# Designing a nanobody against a Brochothrix DUF1462 domain-containing protein

The target was a DUF1462 domain-containing protein from Brochothrix, possibly a single domain of it.

Target sequence: MKKNVDFFVYGATILCPSCVNMPSSKDTEEWLRAAIGRKFPDQLFSVTYIDIYSPPEDDIHLNMAHQIIEEDLFYPVVVVDNEILTEGQPRLKKVYRYMEDNGYTPVSRKKENVI

Starting nanobody, numbered sequentially along its chain: EVQLQASGGGFVQPGGSLRLSCAASGATFSTGNMGWFRQAPGKEREFVSAISLRRANRHYYADSVKGRFTISRDNSKNTVYLQMNSLRAEDTATYYCAWMPGGGVGGEVEYWGQGTQVTVSS

A model of the two together, with the target as the first chain:
Amino acid sequence: MKKNVDFFVYGATILCPSCVNMPSSKDTEEWLRAAIGRKFPDQLFSVTYIDIYSPPEDDIHLNMAHQIIEEDLFYPVVVVDNEILTEGQPRLKKVYRYMEDNGYTPVSRKKENVI
Amino acid sequence: EVQLQASGGGFVQPGGSLRLSCAASGATFSTGNMGWFRQAPGKEREFVSAISLRRANRHYYADSVKGRFTISRDNSKNTVYLQMNSLRAEDTATYYCAWMPGGGVGGEVEYWGQGTQVTVSS
């Protein structure tokens, strides 16, 4: 493993007292973190939620948030290495492939390395 | 003040087609997105499709309807359409039109329309 992979999930949270129970972009960030952790145990990575209407003042996140708003991208938007990996509903296969391409070792369905 | 009026629902056999319309009134929407959600009895409301009001080539479909449903808009009106082809029993639901300030597929909706019923049955 050569570097820690850092995912950013960009989205928006709108407070709505009458909104129905549907997954938010923040829920997607939490779900994604859990899924990656189960697939690649004991290997450091991060998933961070960015609100596109209140992004950190760092230029990279400001520019990505602006792009999502200006280009009407559908969120949640998953970003890694300053590039959009997925737009809209996340696709775990793309996330897992990215992790494997970056030296992460996935757990097998049967624990092949269990002694 | 702002109203979204959905129409075009009905009863259809499996394999059939319906076209839903959503007309916006009370404001002119030139930004954000309009789209469709659906809710079957006993289930949570789920995203179906959306189209950008500023960039009409920007659209998005849930995987369950991709290839069968087409969203479009009338450039001369505040109206969005959902063409539903190859309908299946599992498409039976109340369909709600929505306006979203952004492109959130997770239900970040500011205005909801009244529902229109779609029933797909033999």
């Amino acid at each position: 493993m050569k570097k820690n992979v850092d995912f950013f999930v960009y989205g928006a949270t709108i407070l709505c007292p009458s909104c129905v129970n549907m997954p938010s972009s923040k829920d997607t960030e939490e779900w994604l973190r859990a899924a990656i952790g189960r697939k690649f145990p004991d290997q450091l990575f991060s998933v961070t939620y960015i609100d596109i209407y209140s992004p950190p003042e760092d230029d990279i996140h400001l520019n990505m948030a602006h792009q999502i708003i200006e280009e009407d991208l559908f969120y949640p938007v998953v970003v890694v290495d300053n590039e959009i990996l997925t737009e809209g509903q996340p696709r775990l296969k793309k996330v897992y492939r990215y992790m494997e391409d970056n030296g992460y070792t996935p757990v097998s369905r049967k624990k092949e390395n269990v002694i | 003040e702002v109203q979204l009026q959905a129409s075009g629902g009905g009863f259809v056999q499996p394999g059939g087609s319906l076209r839903l319309s959503c007309a916006a009134s009370g404001a002119t929407f030139s930004t954000g997105n309009m789209g469709w959600f659906r809710q079957a009895p006993g289930k949570e409301r789920e995203f179906v499709s959306a189209i950008s009001l500023r960039r009409a080539n920007r659209h998005y479909y849930a995987d369950s309807v991709k290839g069968r449903f087409t969203i479009s808009r009338d450039n001369s009106k505040n109206t969005v359409y959902l063409q539903m082809n190859s309908l299946r029993a599992e498409d039976t639901a109340t369909y709600y039109c929505a306006w979203m300030p952004g492109g959130g597929v997770g239900g970040e909706v500011e205005y909801w329309g009244q529902g229109t019923q779609v029933t797909v049955s033999s």

All structures and binding outcomes here were predicted by computer, and none was measured in an experiment.

Round 1. Asn33Ser, in the binder's CDR1, was predicted to improve binding. Asn33 had rested against Phe74 in a target loop, whereas the smaller serine only grazed it, and the binder's Val105 gained contact with the target's Gln89. A shorter polar side chain may have left more room for the aromatic ring. This design replaced the start as the reference.

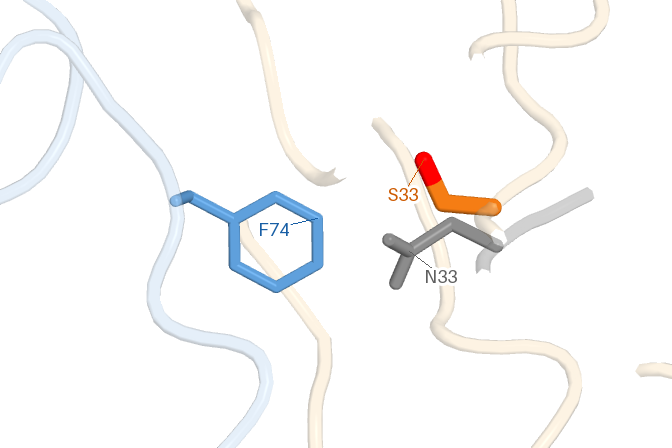
Asn33Ser beside the target's Phe74, with the old side chain in gray, the new one in orange and target residues in blue. Here and below, any dashes link polar atoms that lie close in one sampled model; some don't hold up in repeat predictions, and the text doesn't count them.

Round 2. Arg55Lys in CDR2 and Val109Leu in CDR3 were together strongly disfavored by the calculation. Arg55 had hydrogen-bonded to the backbone of the target's Glu70 and lain against Glu71 and Asp72, while Val109 had scarcely reached the target's Cys19. The variant could not be placed reliably on the target, so its contacts were unknown, and both changes were dropped.

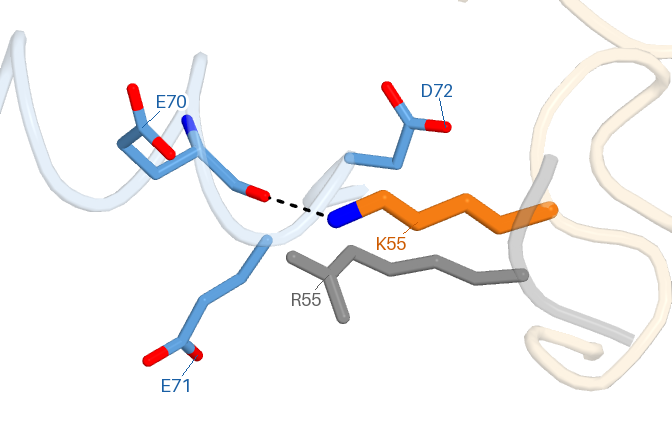
Arg55Lys with the target's Glu70, Glu71 and Asp72.

Round 3. The CDR2 pair Ser52Thr and Arg58Phe was predicted to impair binding severely. Ser52 had hydrogen-bonded to the target's Asp72, and Arg58 had formed a salt bridge with its Glu87 and a hydrogen bond to its Glu71 backbone. Phenylalanine can make neither of arginine's interactions, and threonine adds a branch that might crowd the site. Either could have mattered, but no dependable arrangement emerged, and the reference stood.

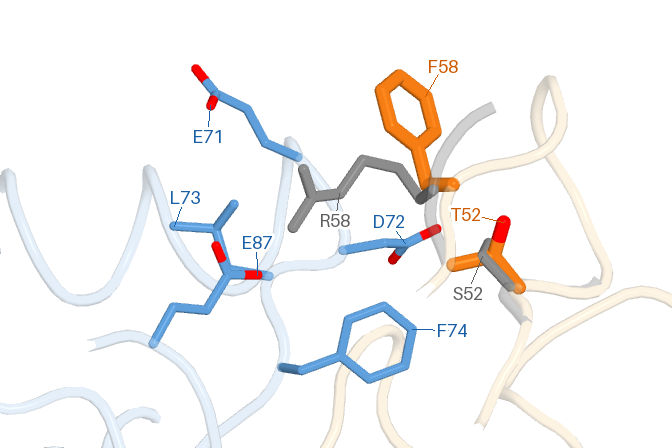
Arg58Phe and Ser52Thr, laid onto the earlier design's pose, with the target's Glu71, Asp72, Leu73, Phe74 and Glu87.

Round 4. The calculation heavily disfavored Ile51Leu in CDR2 combined with Gly102Phe in CDR3. The original residues had only brushed the target's Phe74 and Tyr75, respectively, so their contacts explained little, and the variant's position was uncertain. Replacing a glycine with a large ring may have restricted the loop's shape. Neither change was kept.

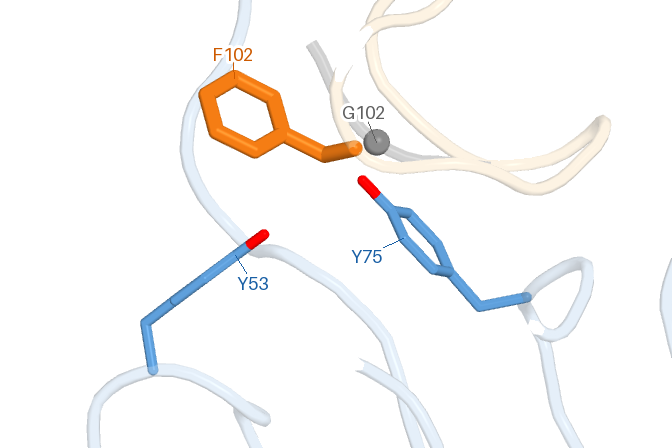
Gly102Phe with the target's Tyr53 and Tyr75.

Round 5. Gly103Leu and Glu108Asp, both in CDR3, were predicted to impair binding greatly. Gly103 had made a backbone-to-backbone hydrogen bond with the target's Tyr75. Glu108 had hydrogen-bonded to the target's Ser25 and touched Ile14, Ser24 and Tyr75. Aspartate retains the charge on a shorter arm, whereas leucine adds bulk and limits backbone freedom, making it the more drastic change chemically. The variant lacked a trustworthy pose and was set aside.

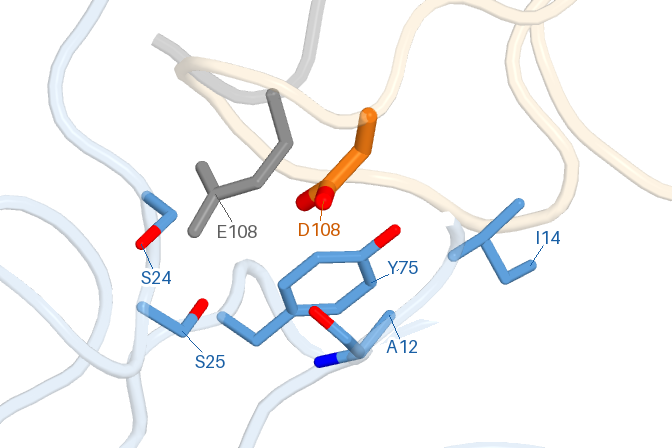
Glu108Asp with the target's Ala12, Ile14, Ser24, Ser25 and Tyr75.

Round 6. Three CDR3 changes, Pro101Arg, Gly104Leu and Gly106Met, were jointly favored by the calculation. Both glycines had been at the fringe of contact. Leu104 now lay against the target's Phe74 and Gly88 and hydrogen-bonded to Tyr75 through the backbone, while Met106 met the target's Met22 and Pro23. Arg101 skimmed the target's Tyr53 and Tyr75, where proline had made no lasting contact.

The loop also shifted: the binder's Gly102 took over Gly103's backbone bond to Tyr75, and Val105 left the target's Phe74 for Pro23. Covering nonpolar surface plausibly helped, though no single change could be credited. All three entered the reference.

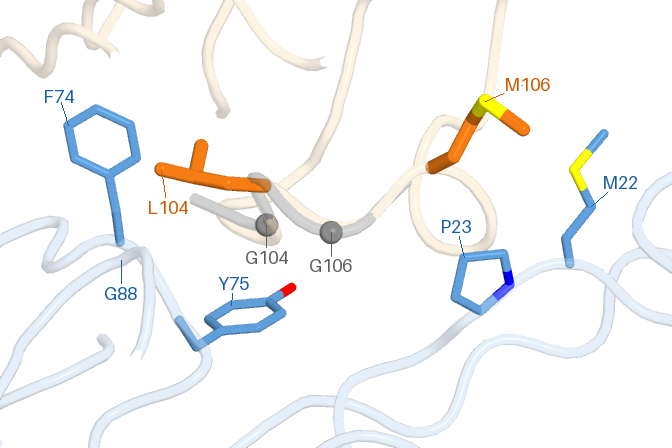
Gly106Met and Gly104Leu, with the old binder laid onto the new pose, beside the target's Met22, Pro23, Phe74, Tyr75 and Gly88.

Round 7. Predicted binding improved with Val105Leu in CDR3. Leucine touched the same target residues as valine, namely Pro23, Ser24 and Pro76, and the binder's framework residue Phe47 gained contact with the target's Gln89. The longer hydrophobic side chain may have filled the space by the prolines more snugly. It was carried forward.

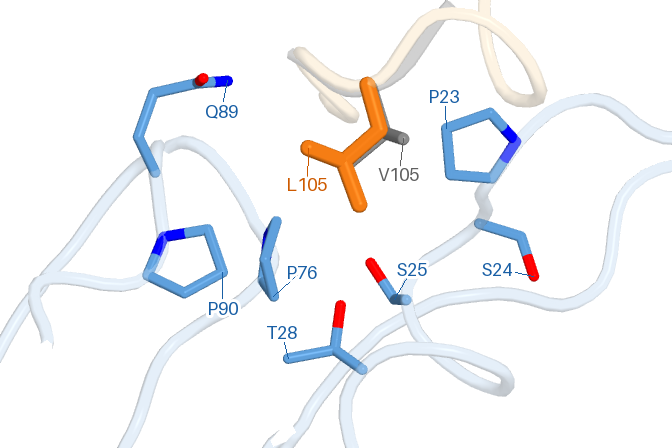
Val105Leu with the target's Pro23, Ser24, Ser25, Thr28, Pro76, Gln89 and Pro90.

Round 8. His59Phe in CDR2, with Gly103Asp and Gly107Phe in CDR3, was strongly disfavored. His59 and Gly103 had made only glancing contact with the target's Phe74 and Tyr75, respectively, but Gly107 had hydrogen-bonded to the backbone of its Pro23. No reliable complex was predicted. Losing two glycines may have disturbed the shape that brought the loop's backbone to the target. The reference was retained.

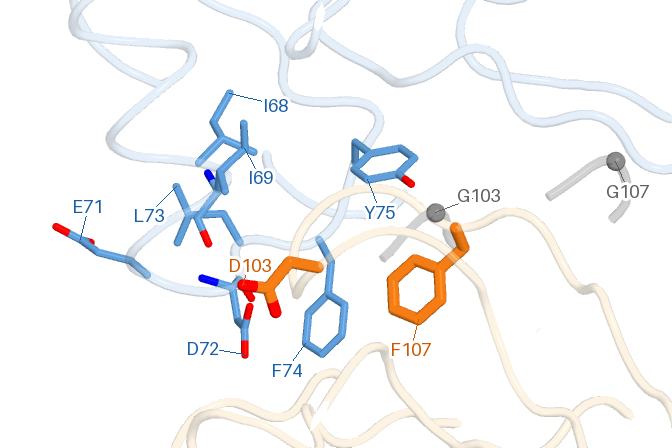
Gly107Phe and Gly103Asp, laid onto the earlier design's pose, with target residues including Leu73, Phe74 and Tyr75.

Round 9. On its own, Ser33Asp in CDR1 was predicted to impair binding sharply. Serine had sat just within reach of the target's Phe74, and the aspartate variant could not be positioned with confidence. A negative charge is probably a poor neighbor for that nonpolar ring and the target's nearby Asp72. Serine stayed.

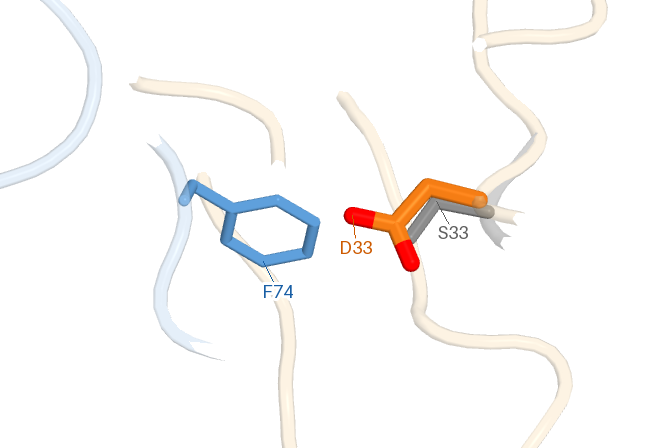
Ser33Asp, laid onto the earlier design's pose, with the target's Phe74.

Round 10. The calculation favored Met106Val together with Glu108Asp in CDR3. Val106 kept methionine's contact with the target's Met22 but lost Pro23, as did the binder's Leu105. Asp108 preserved the hydrogen bonds to the side chain and backbone of the target's Ser25 while giving up contact with Tyr75. Ser25 lies in a helix, and a short carboxylate is well suited to accepting a backbone hydrogen bond there.

The lost contacts did not explain the gain, although shorter side chains have less mobility to surrender on binding. The pair became part of the reference. That Asp108 was accommodated here cast further suspicion on Gly103Leu in round 5.

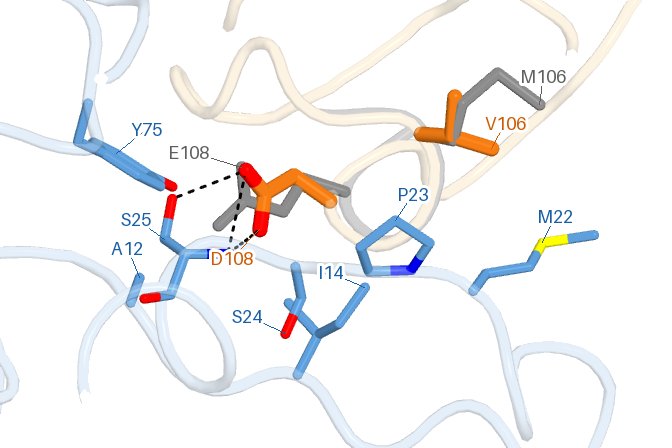
Glu108Asp and Met106Val with target residues including Met22, Pro23, Ser24, Ser25 and Tyr75.

Round 11. Gly103Ile alone, in CDR3, was predicted to impair binding severely. The glycine had hardly met the target's Tyr75, yet replacing it left no credible pose. Its value probably lay in allowing a backbone shape or a close approach that branched isoleucine could not. The change was discarded.

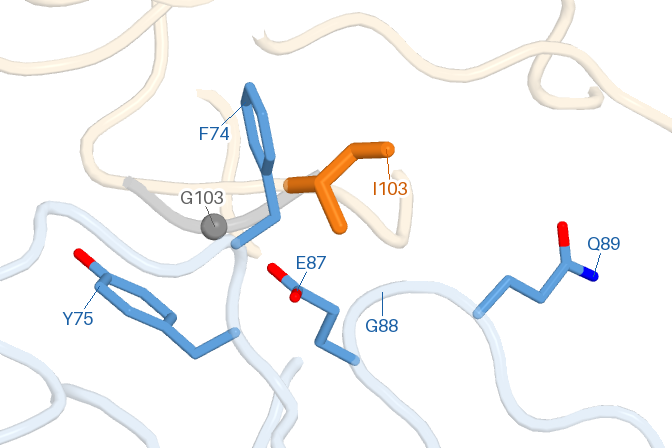
Gly103Ile with the target's Phe74, Tyr75, Glu87, Gly88 and Gln89.

Round 12. Arg54Lys in CDR2, accompanied by Gly102Tyr and Asp108Ile in CDR3, was heavily disfavored. Arg54 had formed a salt bridge with the target's Asp72 and hydrogen bonds to the backbone of its helical Ile69 and Glu70. Gly102 had bonded to the target's Tyr75, and Asp108 to its Ser25. Lysine offers fewer hydrogen-bond donors than arginine, tyrosine could crowd the loop, and isoleucine has no polar side-chain group. The pose was unresolved, the effects could not be separated, and the reference held.

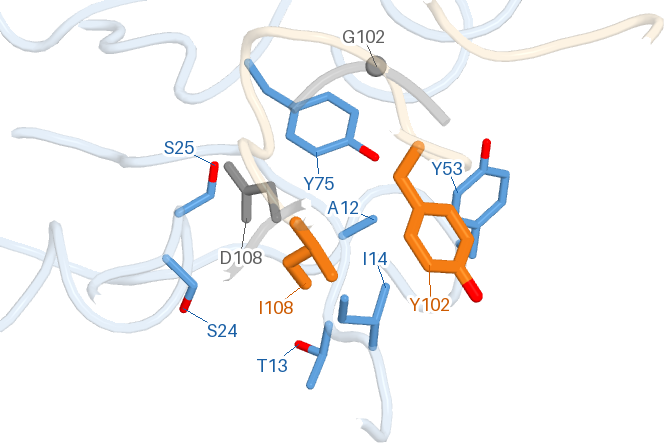
Asp108Ile and Gly102Tyr, laid onto the earlier design's pose, with target residues including Ser24, Ser25, Tyr53 and Tyr75.

Round 13. Ser33Asp was tried on the current reference and was again predicted to impair binding greatly. Aspartate, like serine, only grazed the target's Phe74. However, the binder's Arg54 lost its hydrogen bonds to the target's Ile69 and Glu70 backbone, and Arg55 lost its bond to Glu70. The added charge may have unsettled CDR2's hold on this acidic region. Serine was kept.

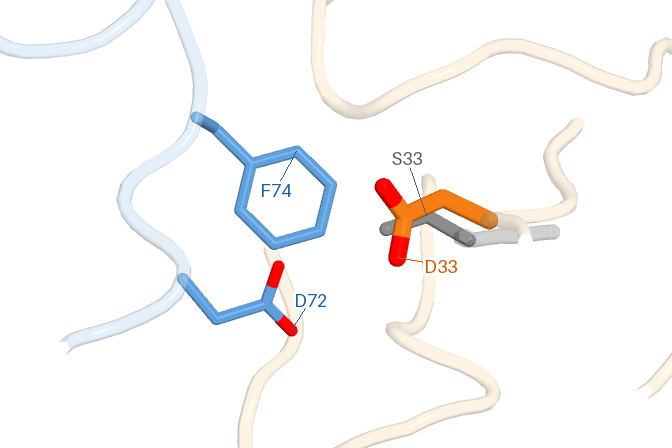
Ser33Asp with the target's Asp72 and Phe74.

Round 14. The calculation strongly disfavored Gly103Tyr in CDR3. Glycine's light contact with the target's Tyr75 gave way to an uncertain placement of the whole binder. Since an aromatic residue fared as poorly as isoleucine, the position seemed to need glycine's small size or flexibility. The reference did not change.

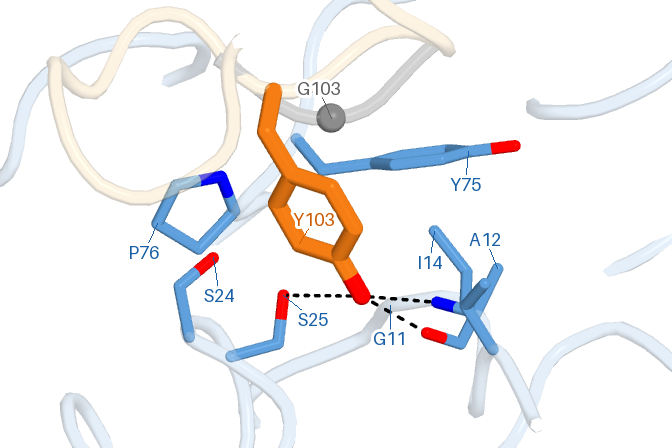
Gly103Tyr with target residues including Ile14, Ser24, Ser25, Tyr75 and Pro76.

Round 15. A large impairment of binding was predicted for Ile51Gly and Arg58Lys in CDR2 with Gly103Ala in CDR3. Lys58 kept the salt bridge to the target's Glu87 but lost arginine's hydrogen bond to Glu71 and contact with Asp72. Gly51 remained marginal to the target's Phe74, Ala103 pressed closer to its Tyr75, and the binder's Tyr60 lost contact with its Gln89. Weaker anchoring, reduced support for CDR2 or strain in CDR3 could each have contributed. None of the changes was adopted.

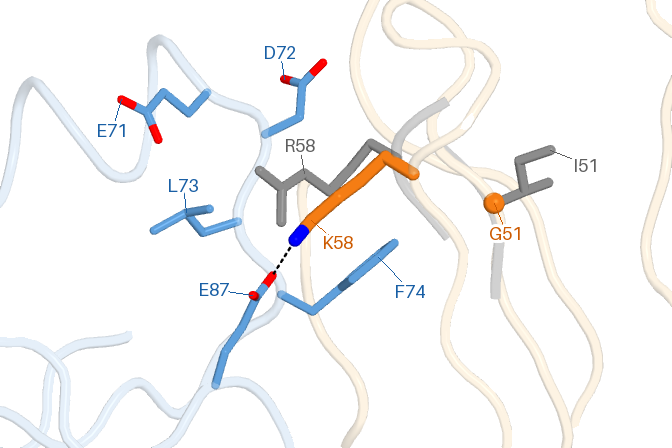
Arg58Lys and Ile51Gly with the target's Glu71, Asp72, Leu73, Phe74 and Glu87.

Round 16. Arg55Lys by itself, in CDR2, left predicted binding about the same. Lysine maintained the hydrogen bond to the target's Glu70 backbone and the contact with Glu71, losing only Asp72. Either long, positive side chain apparently sufficed. This pointed toward Val109Leu or the combination as the problem in round 2, although the background had since changed. The reference kept arginine.

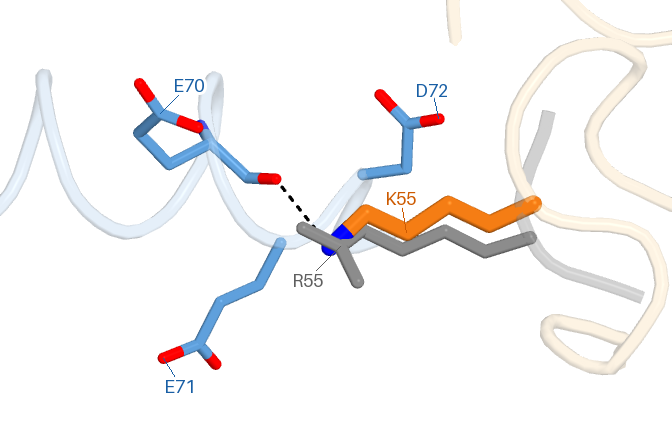
Arg55Lys with the target's Glu70, Glu71 and Asp72.

Round 17. Leu104Ser in CDR3 was disfavored by the calculation. Serine touched the target's Tyr75 but lost leucine's contacts with Phe74 and Gly88, and the backbone-to-backbone bonds to Tyr75 from binder positions 102 and 104 both disappeared. New contacts from the framework's Phe37 and Arg45 to the target's Met22 did not compensate. Leucine probably both covered nonpolar surface and held the loop in register, and it was retained.

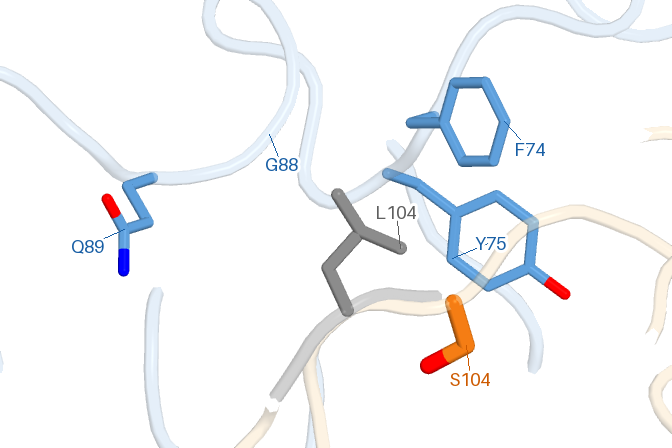
Leu104Ser with the target's Phe74, Tyr75, Gly88 and Gln89.

The best design overall came from round 10. It carried Asn33Ser, Pro101Arg, Gly104Leu, Val105Leu, Gly106Val and Glu108Asp, had a confidently modelled interface, and was predicted to bind far better than the start.

Final sequence: EVQLQASGGGFVQPGGSLRLSCAASGATFSTGSMGWFRQAPGKEREFVSAISLRRANRHYYADSVKGRFTISRDNSKNTVYLQMNSLRAEDTATYYCAWMRGGLLVGDVEYWGQGTQVTVSS

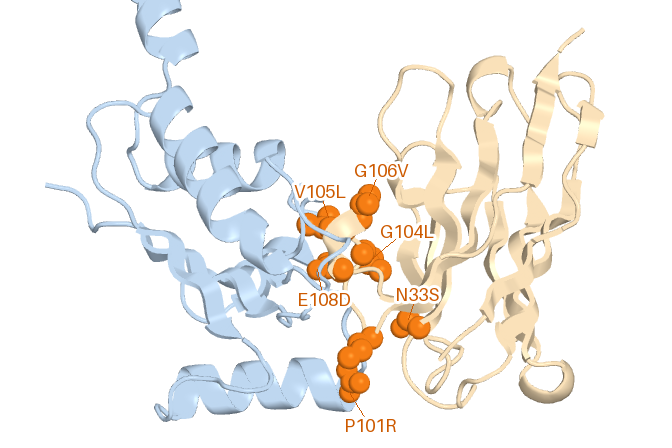
The whole final complex, with the target in pale blue, the binder in pale orange and side chains that differ from the start as orange spheres.

For this target, the predictions favored hydrophobic side chains along CDR3: Leu104 against the target's Phe74 and Gly88, Leu105 against Ser24 and Pro76, and Val106 against Met22. Around them, the backbones of the binder's Gly102 and Leu104 bonded to the target's Tyr75, and that of Gly107 to Pro23. A carboxylate at binder position 108, aspartate in the best design, engaged the target's Ser25.

The target's acidic surface was matched by positive side chains, with the binder's Arg54 at Asp72, Arg58 at Glu87, and either arginine or lysine at position 55 by Glu70. The binder's Ser52 also bonded to Asp72. In its framework, Tyr60 covered the target's Phe74 and Glu87 to Gln89, and Asp63 paired with the target's Arg91, though neither was varied.

The calculations argued most clearly against aspartate at binder position 33, where small, neutral serine was preferred, against a small polar residue at 104, and against replacing Gly103. Changes to Ile51, Ser52, Arg54, Arg58, Gly102 and Gly107 appeared only in disfavored combinations, so the case for preserving each of them was less certain.